# A minibinder against an SDR family oxidoreductase

The target is an SDR family oxidoreductase from Corynebacterium hindlerae.

Target sequence: MLRGESSFGISHSGSSKGVTVNALRPGPTDTPGNHAVNPDPAVREQIAARIPMGRYGQPEDVANVVSFLASAAARWVTGQVLSVSGGL

Starting binder: QIDLDILFRVLAAKMGLEPDKDVYFREMPVEIDGKTYEFYVVRDPKDNQYVALVEIIDGNGDPHIVVVSFEYLPDNPEEITKEKIIEMIKKL

This is the structural model for those sequences.
């Protein structure tokens, strides 16, 4: 139950105070799951050629953005949908 | 598509977290309204926050990663529920 709401003054507007919600759309990323869907390396190379930055993403590329969005530096960033895709 | 388990392990290393100790809850993927949801909620004591990572795969198979950051750590840990997280996602 919501016992802390009286001690912090978090009230009916608590959905925006101290809480952020953002979405990422990852592009093609070099993972076992992606390799299971695209098992042919030649197909993966063709996909990479269509990415403006010229390569698949790595899990670290997406994790860096997640880390930023979860940090205090991103406290004014909310309600956003951001592609993390190398320009695709 | 991104693999949420791999993303989480990389993220935990960046944040200095222990995956087996700092995971608040993790749930099996569920389907709601034609979308598949997989949840990770971790506690980050450095920023006095909980962070939910939710992978949503829509009806076209397109993945989204939703990042929800909370400042509930000392007072209201029980407010961090699947239902609360889904409520926040619907506001996007």
């Amino acid at each position: 139950m919501l016992r802390g709401e009286s001690s912090f003054g978090i009230s009916h507007s608590g959905s925006s105070k101290g809480v952020t919600v953002n979405a990422l759309r990852p592009g093609p990323t070099d993972t076992p799951g992606n390799h299971a869907v695209n098992p042919d390396p030649a197909v993966r190379e063709q996909i990479a050629a269509r990415i403006p930055m010229g390569r698949y993403g790595q899990p670290e590329d997406v994790a860096n953005v997640v880390s930023f969005l979860a940090s205090a530096a991103a406290r004014w960033v909310t309600g956003q949908v951001l592609s993390v895709s190398g320009g695709l | 598509q991104i693999d949420l388990d791999i993303l989480f392990r990389v993220l935990a290393a960046k944040m200095g977290l222990e995956p087996d100790k700092d995971v608040y809850f993790r749930e099996m993927p569920v389907e709601i309204d034609g979308k598949t949801y997989e949840f990770y909620v971790v506690r980050d004591p450095k920023d006095n926050q909980y962070v939910a990572l939710v992978e949503i795969i829509d009806g076209n198979g397109d993945p989204h990663i939703v990042v929800v950051s909370f400042e509930y750590l000392p007072d209201n840990p029980e407010e961090i529920t699947k239902e609360k997280i889904i409520e926040m996602i619907k506001k996007l």

All structures and effects on binding described here are computed predictions, not measurements.

## The binder's C-terminus and first helix

The first variant, L92I, ranks about level with the starting design. The binder's C-terminal leucine rests against target V21 and G79, whereas isoleucine meets V21 and N22. The two side chains are alike in size and hydrophobicity, which probably makes them interchangeable here. The starting design remains the running best.

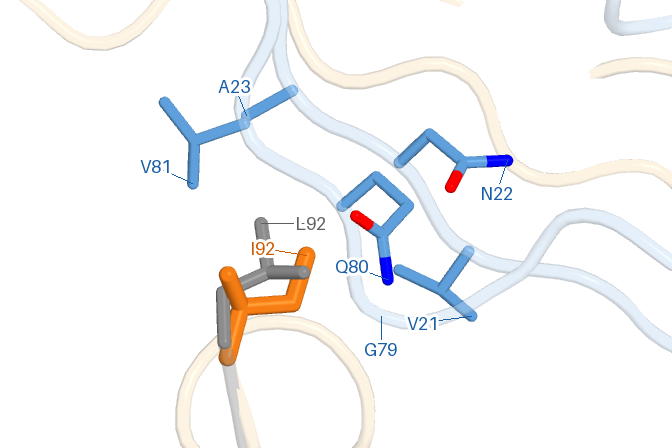
Binder edit L92I near target V21, N22 and G79, with the old side chain in gray, the new one in orange and target residues in blue. These views use one predicted model apiece and draw its polar contacts as dashes; a bond that most other predictions lack is treated as absent in the text.

With L7F and V67I together, the design ranks lower, and both edits are dropped. In the binder's first helix, L7 lies against target V62 and A63. Binder V67, in strand 5, pairs its backbone with target N22 and touches target V66, L69 and A70. Both edits add bulk to hydrophobic contacts, so crowding is plausible, but the variant has no reliable modelled pose in which to check this.

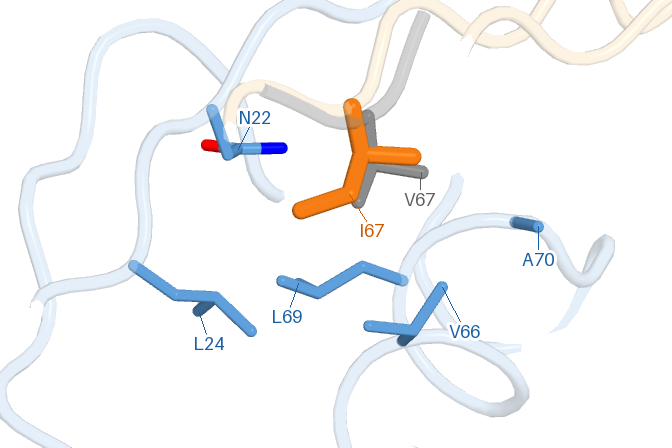
Binder edit V67I with target N22, V66, L69 and A70.

## The paired strands

The combination I65V, D75K, E79Q and K82V is less likely to bind, by the model, and is set aside. Beforehand, binder I65 in strand 5 pairs with target L24 and touches P26, and the binder's loop residue D75 meets target F8. Binder E79 (in a loop) and K82 (in helix 2) have no lasting contact. The variant cannot be placed on the target with confidence, so the responsible edit is unknown.

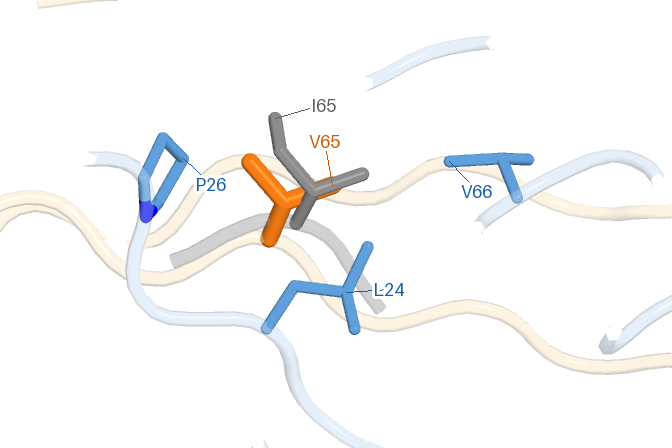
Binder edit I65V with target L24, P26 and V66.

S69T raises the predicted affinity greatly and gives a new running best. Binder position 69 lies in strand 5, which runs antiparallel to the target strand around T20, and serine makes only a backbone pairing with that residue. Threonine keeps the pairing, adds hydrogen bonds to both the side chain and backbone of T20, and touches target A70, which binder V67 now leaves. Its branched side chain favors strand geometry and probably holds the hydroxyl in place while offering a methyl group for packing.

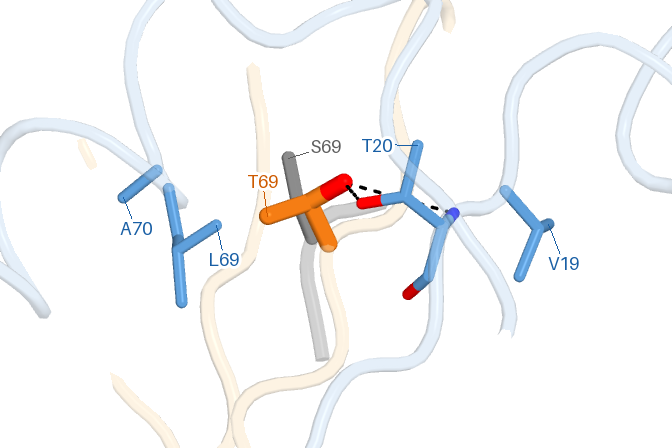
Binder edit S69T with target V19, T20, L69 and A70.

The modelled interface improves with H64V, which is carried forward. At the other end of the binder's strand 5, histidine lies against target R25, while valine only grazes target A23, L24 and R25. The contacts do not explain the gain, although valine's preference for strands may help steady the pairing.

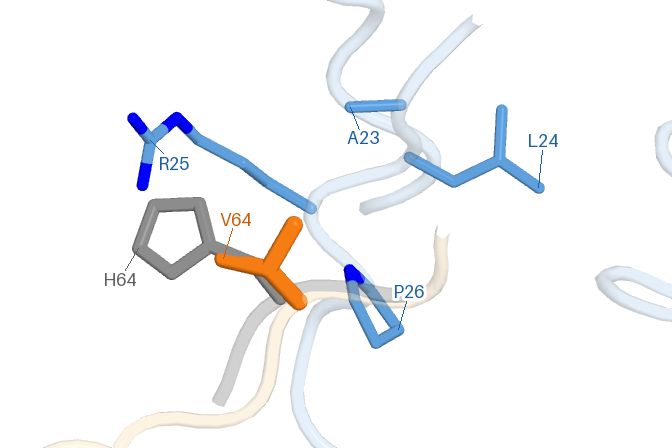
Binder edit H64V with target A23, L24 and R25.

On this new background, L92I again leaves the ranking essentially unchanged and is not kept. The binder's leucine now touches target V21, N22, A23 and G79, and isoleucine retains V21 and G79. The contacts with N22 and A23 therefore seem dispensable.

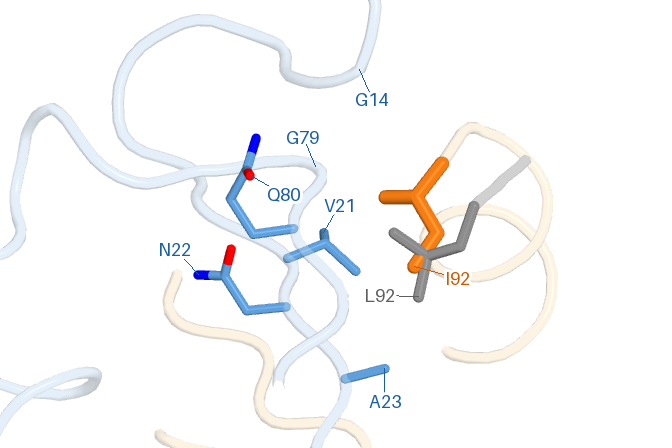
Binder edit L92I with target V21, N22, A23 and G79.

A variant carrying I65L and P74K ranks higher and becomes the running best. Binder residue 65 keeps its backbone pairing with target L24, but its side chain shifts from target P26 to L24 itself, a natural hydrophobic partner for leucine. The binder's loop position 74 has no persistent contact as either proline or lysine. The visible change is at 65, but the edits are not tested separately, so either may contribute.

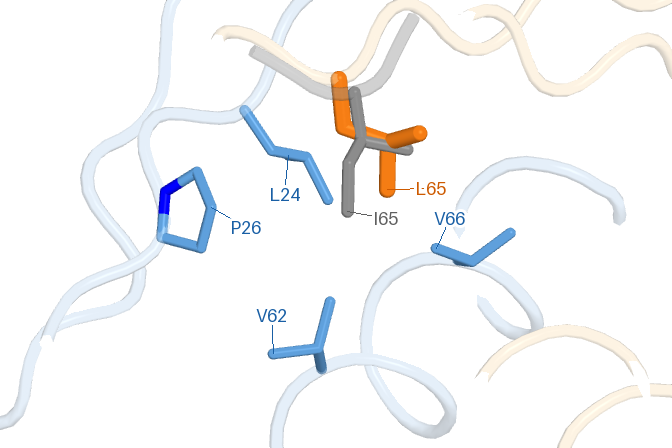
Binder edit I65L with target L24 and P26.

## Loops and helices around the strand pair

L92F is predicted to be harmful and is discarded. Where the binder's leucine touches target V21 and G79, phenylalanine meets only V21, and a hydrogen bond from binder Q49 to the backbone of target A70 disappears. Isoleucine also gives up G79 in the first variant, without penalty, so the rigid, bulky ring is a likelier cause than that lost contact.

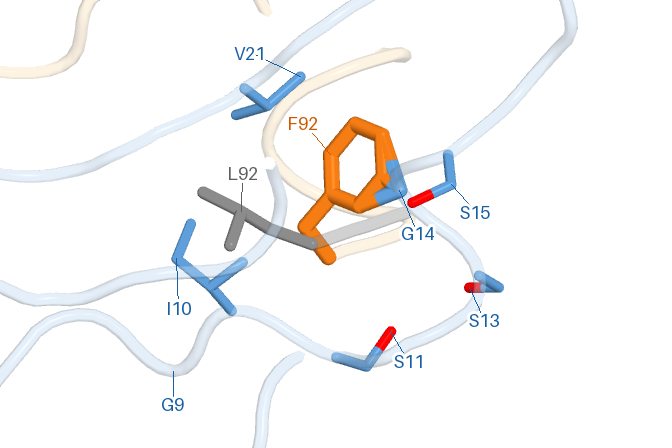
Binder edit L92F, with the old binder overlaid on the new pose, near target S13, G14, S15 and V21.

Predicted affinity rises when V10L, D47L, M88Q and K91R are made together, and all four pass into the running best. In the binder's first helix, the longer L10 adds target P59 to the E60 and A63 contacts that valine makes. In a binder loop, D47 only skims target A70, whereas L47 settles against target S71. In binder helix 2, Q88 keeps methionine's contact with target V19, and R91 brushes target S16 where lysine has no steady partner.

Further contacts appear between binder K14 and target S67, binder F70 and target V19, and binder L92 and target A23. Fuller packing across the interface may account for the gain, but no single edit can be credited.

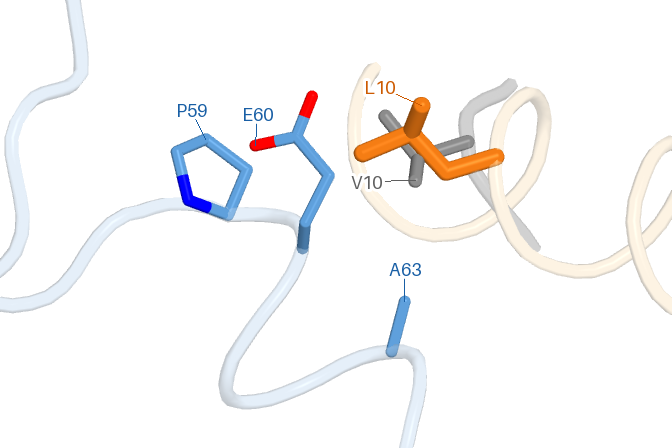
Binder edit V10L with target P59, E60 and A63.

G59K is predicted to be harmless but brings no benefit, so glycine stays. Neither residue at this binder loop position holds a contact with the target, which fits the indifference to added size and charge.

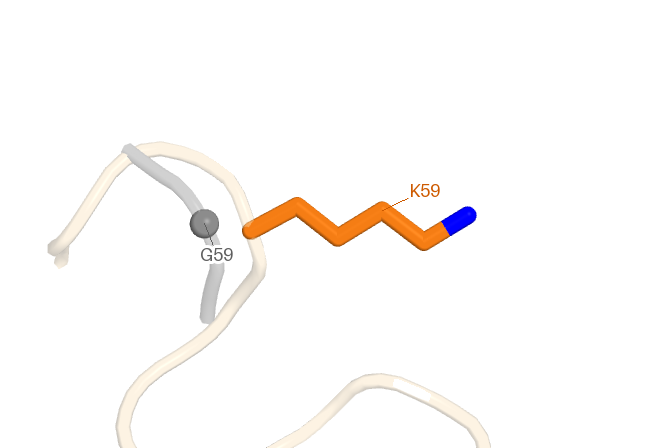
Binder edit G59K, with no target residue close enough to be drawn.

With T81I the modelled interface deteriorates, and the edit is dropped. This binder loop position also makes no steady contact before or after, yet the interface shifts elsewhere. Binder D58 gains a salt bridge to target R25, binder V64 meets the same arginine, and binder K84 reaches target V19. Meanwhile binder L47 leaves target S71, binder T69 loses its side-chain bond to the backbone of target T20, and binder E71 no longer pairs with target G18.

The threonine precedes helix 2 and may cap it, which isoleucine cannot do. The loosened strand pairing could thus be an indirect effect of a change in the binder's own fold.

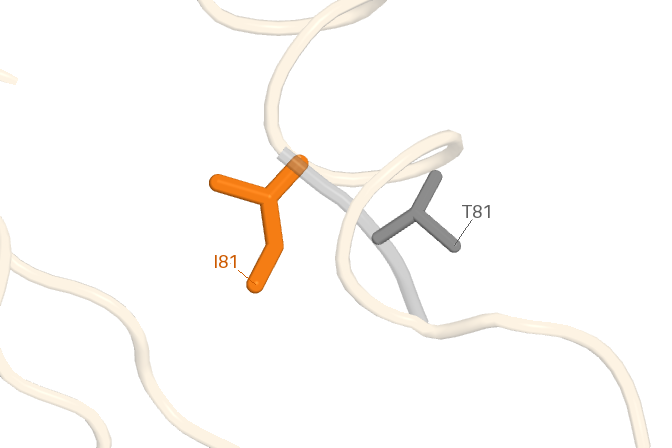
Binder edit T81I, with the old binder overlaid on the new pose and no target residue close enough to be drawn.

## The binder's termini and the target's helical face

Q1L, L7K, E78D and L92Q together rank far lower, and none is retained. At the binder's N-terminus, a backbone hydrogen bond to target T31 gives way to glancing contacts with T31, G33, N34 and V37. In the first helix, binder K7 still reaches target V62 but loses A63. The shorter D78, in a binder loop, loses glutamate's hydrogen bond to target S11, and binder Q92 keeps only target V21.

Binder L10 also leaves target A63, and binder K14 leaves target S67. Putting charged or polar groups in place of two packing leucines is a plausible cause, though the four edits cannot be disentangled.

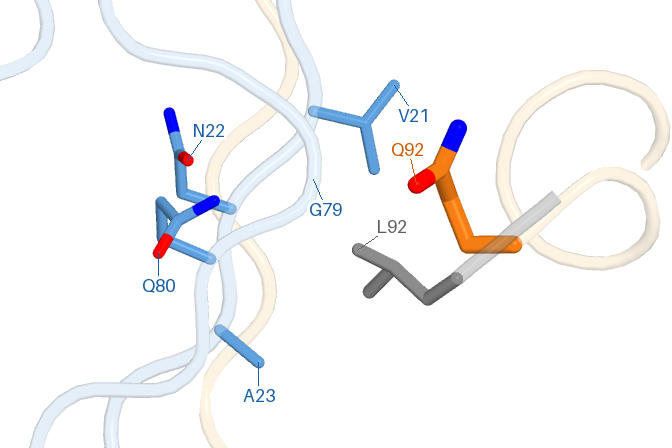
Binder edit L92Q with target V21, N22, A23 and G79.

Q1P makes no appreciable difference to predicted affinity, and the running best stands. Proline at the binder's first position preserves the hydrogen bond to target T31. That bond uses the binder's backbone, which may be why the side chain can change.

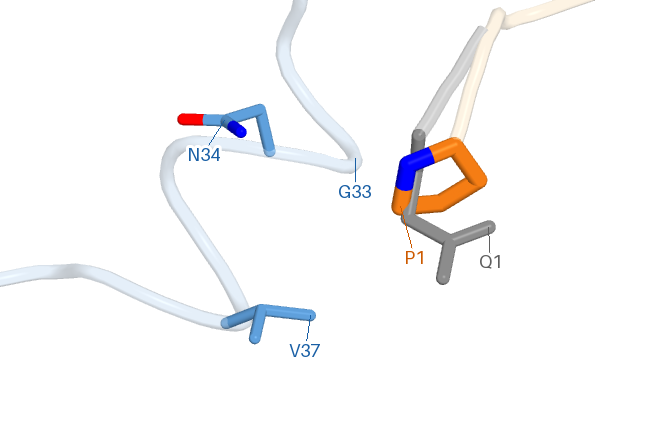
Binder edit Q1P with target G33, N34 and V37.

The L10F variant is about as likely to bind as the running best, by the model, and is not adopted. Phenylalanine in the binder's first helix stays against target P59 and E60 but gives up A63. There appears to be room for a ring here, with no reward for it.

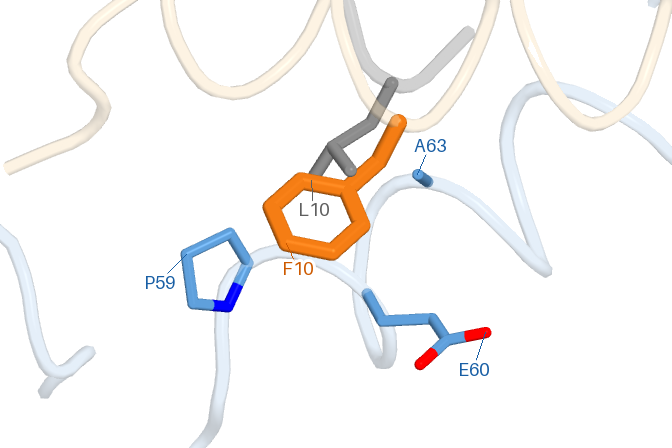
Binder edit L10F with target P59, E60 and A63.

For F70L the ranking holds roughly steady, so phenylalanine remains. In the binder's strand 5, the ring rests on target V19, whereas leucine makes only light contact with G18 and V19. Close aromatic packing here seems to add little.

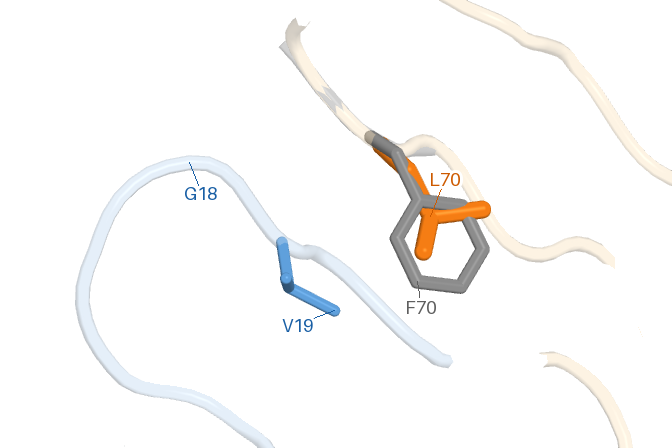
Binder edit F70L with target G18 and V19.

L92R lowers the predicted affinity and is left behind. Arginine at the binder's C-terminus still touches target V21 and forms a hydrogen bond to target T78, but loses N22, A23 and G79. Taken with the isoleucine and phenylalanine variants, this suggests that the site prefers a medium-sized aliphatic group, and that a new hydrogen bond does not make up for its absence.

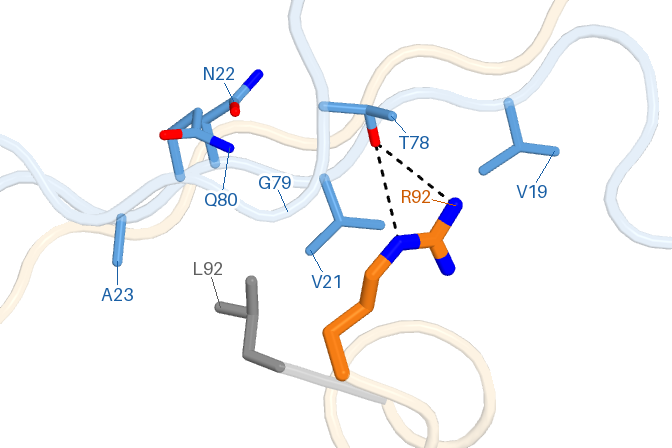
Binder edit L92R with target V21, N22, A23, T78 and G79.

The charge reversal K14E is predicted to be harmless, though it does not displace the running best. Lysine in the binder's first helix lies along target A63, N64 and S67 and hydrogen-bonds to N64, while glutamate keeps only the S67 contact. The lost bond may be worth little because water can satisfy the same polar groups.

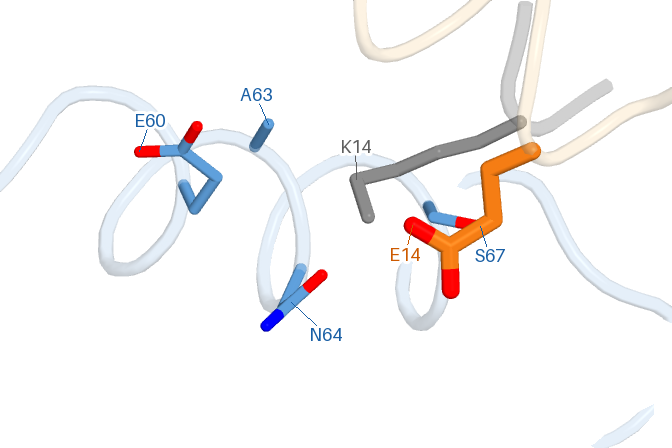
Binder edit K14E with target A63, N64 and S67.

## The hydrophobic contacts and strand 5

With I2L, L11F, L65I and V66I, the modelled interface is neither better nor worse overall, and the edits are not kept. Near the binder's N-terminus, L2 retains target T29 but loses P26. In the first helix, binder F11 adds target A70 to leucine's contacts with target V66 and S67. In strand 5, binder I65 keeps its backbone pairing while its side chain returns from target L24 to P26, and binder I66 sits against target A23, which valine only grazes.

Elsewhere, binder L7 gains target V66 and binder M15 gains target S67, while binder L92 loses target A23. These hydrophobic exchanges may each be neutral, or their effects may cancel.

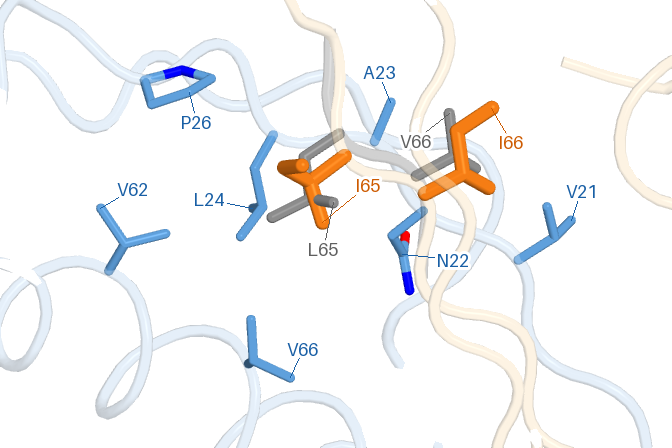
Binder edits L65I and V66I with target A23, L24 and P26.

T69N ranks lower, so threonine stays. Asparagine in the binder's strand 5 preserves the backbone pairing with target T20 and the contact with target A70, and even hydrogen-bonds to the A70 backbone. However, threonine's side-chain bonds to T20 are gone, and binder L47 loses target S71. Serine lacks those bonds too, which suggests that this site rewards threonine's particular geometry more than polarity in general.

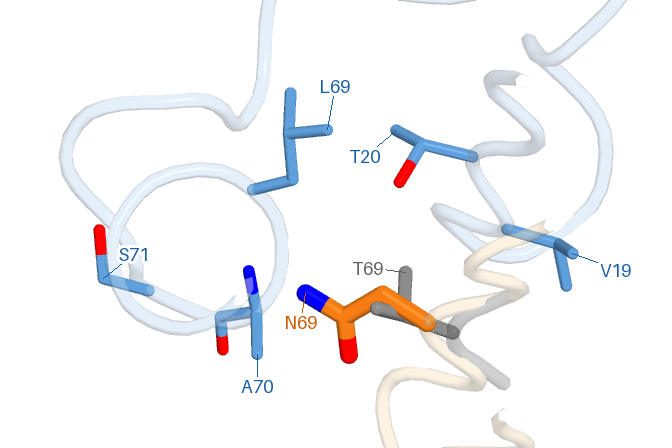
Binder edit T69N with target T20, A70 and S71.

## What the target wants from a binder

The best design overall carries V10L, D47L, H64V, I65L, S69T, P74K, M88Q and K91R. It ranks far higher than the starting design, and its interface is predicted with confidence.

Final binder: QIDLDILFRLLAAKMGLEPDKDVYFREMPVEIDGKTYEFYVVRDPKLNQYVALVEIIDGNGDPVLVVVTFEYLKDNPEEITKEKIIEQIKRL

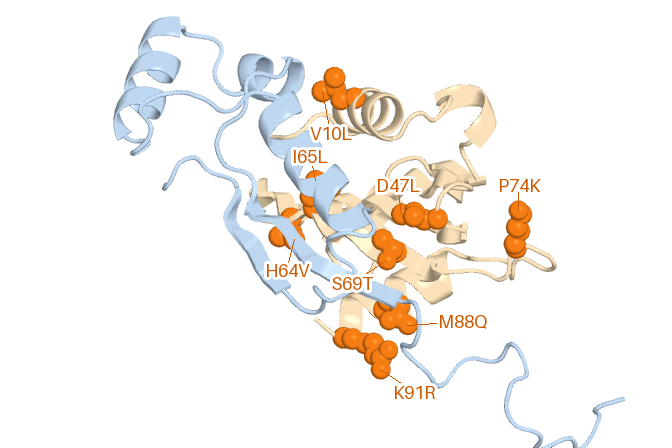
The whole final complex, with the target in pale blue, the binder in pale orange and the side chains that differ from the start as orange spheres.

The predictions favor a binder that pairs a strand with the target, joining the backbones of binder residues 65, 67, 69 and 71 to target L24, N22, T20 and G18. Threonine at binder position 69 is the clearest preference, ahead of both serine and asparagine. Valine is favored over histidine at 64, and leucine or isoleucine can serve at 65.

Beside that strand, the models favor hydrophobic cover for the target helix from P59 to A70, supplied by binder L7, L10, L11 and V67, with L47 next to target S71. Binder position 92 does best with leucine or isoleucine against target V21. Binder positions 1, 10, 14, 59 and 70 each tolerate the single replacement tested against the running best, namely proline, phenylalanine, glutamate, lysine and leucine in that order.

The predictions argue against phenylalanine or arginine at binder position 92, and against isoleucine at 81 even though that residue lies off the interface. Added bulk at binder positions 7 and 67, charge at 7 and glutamine at 92 also call for caution, although that evidence comes only from combined edits.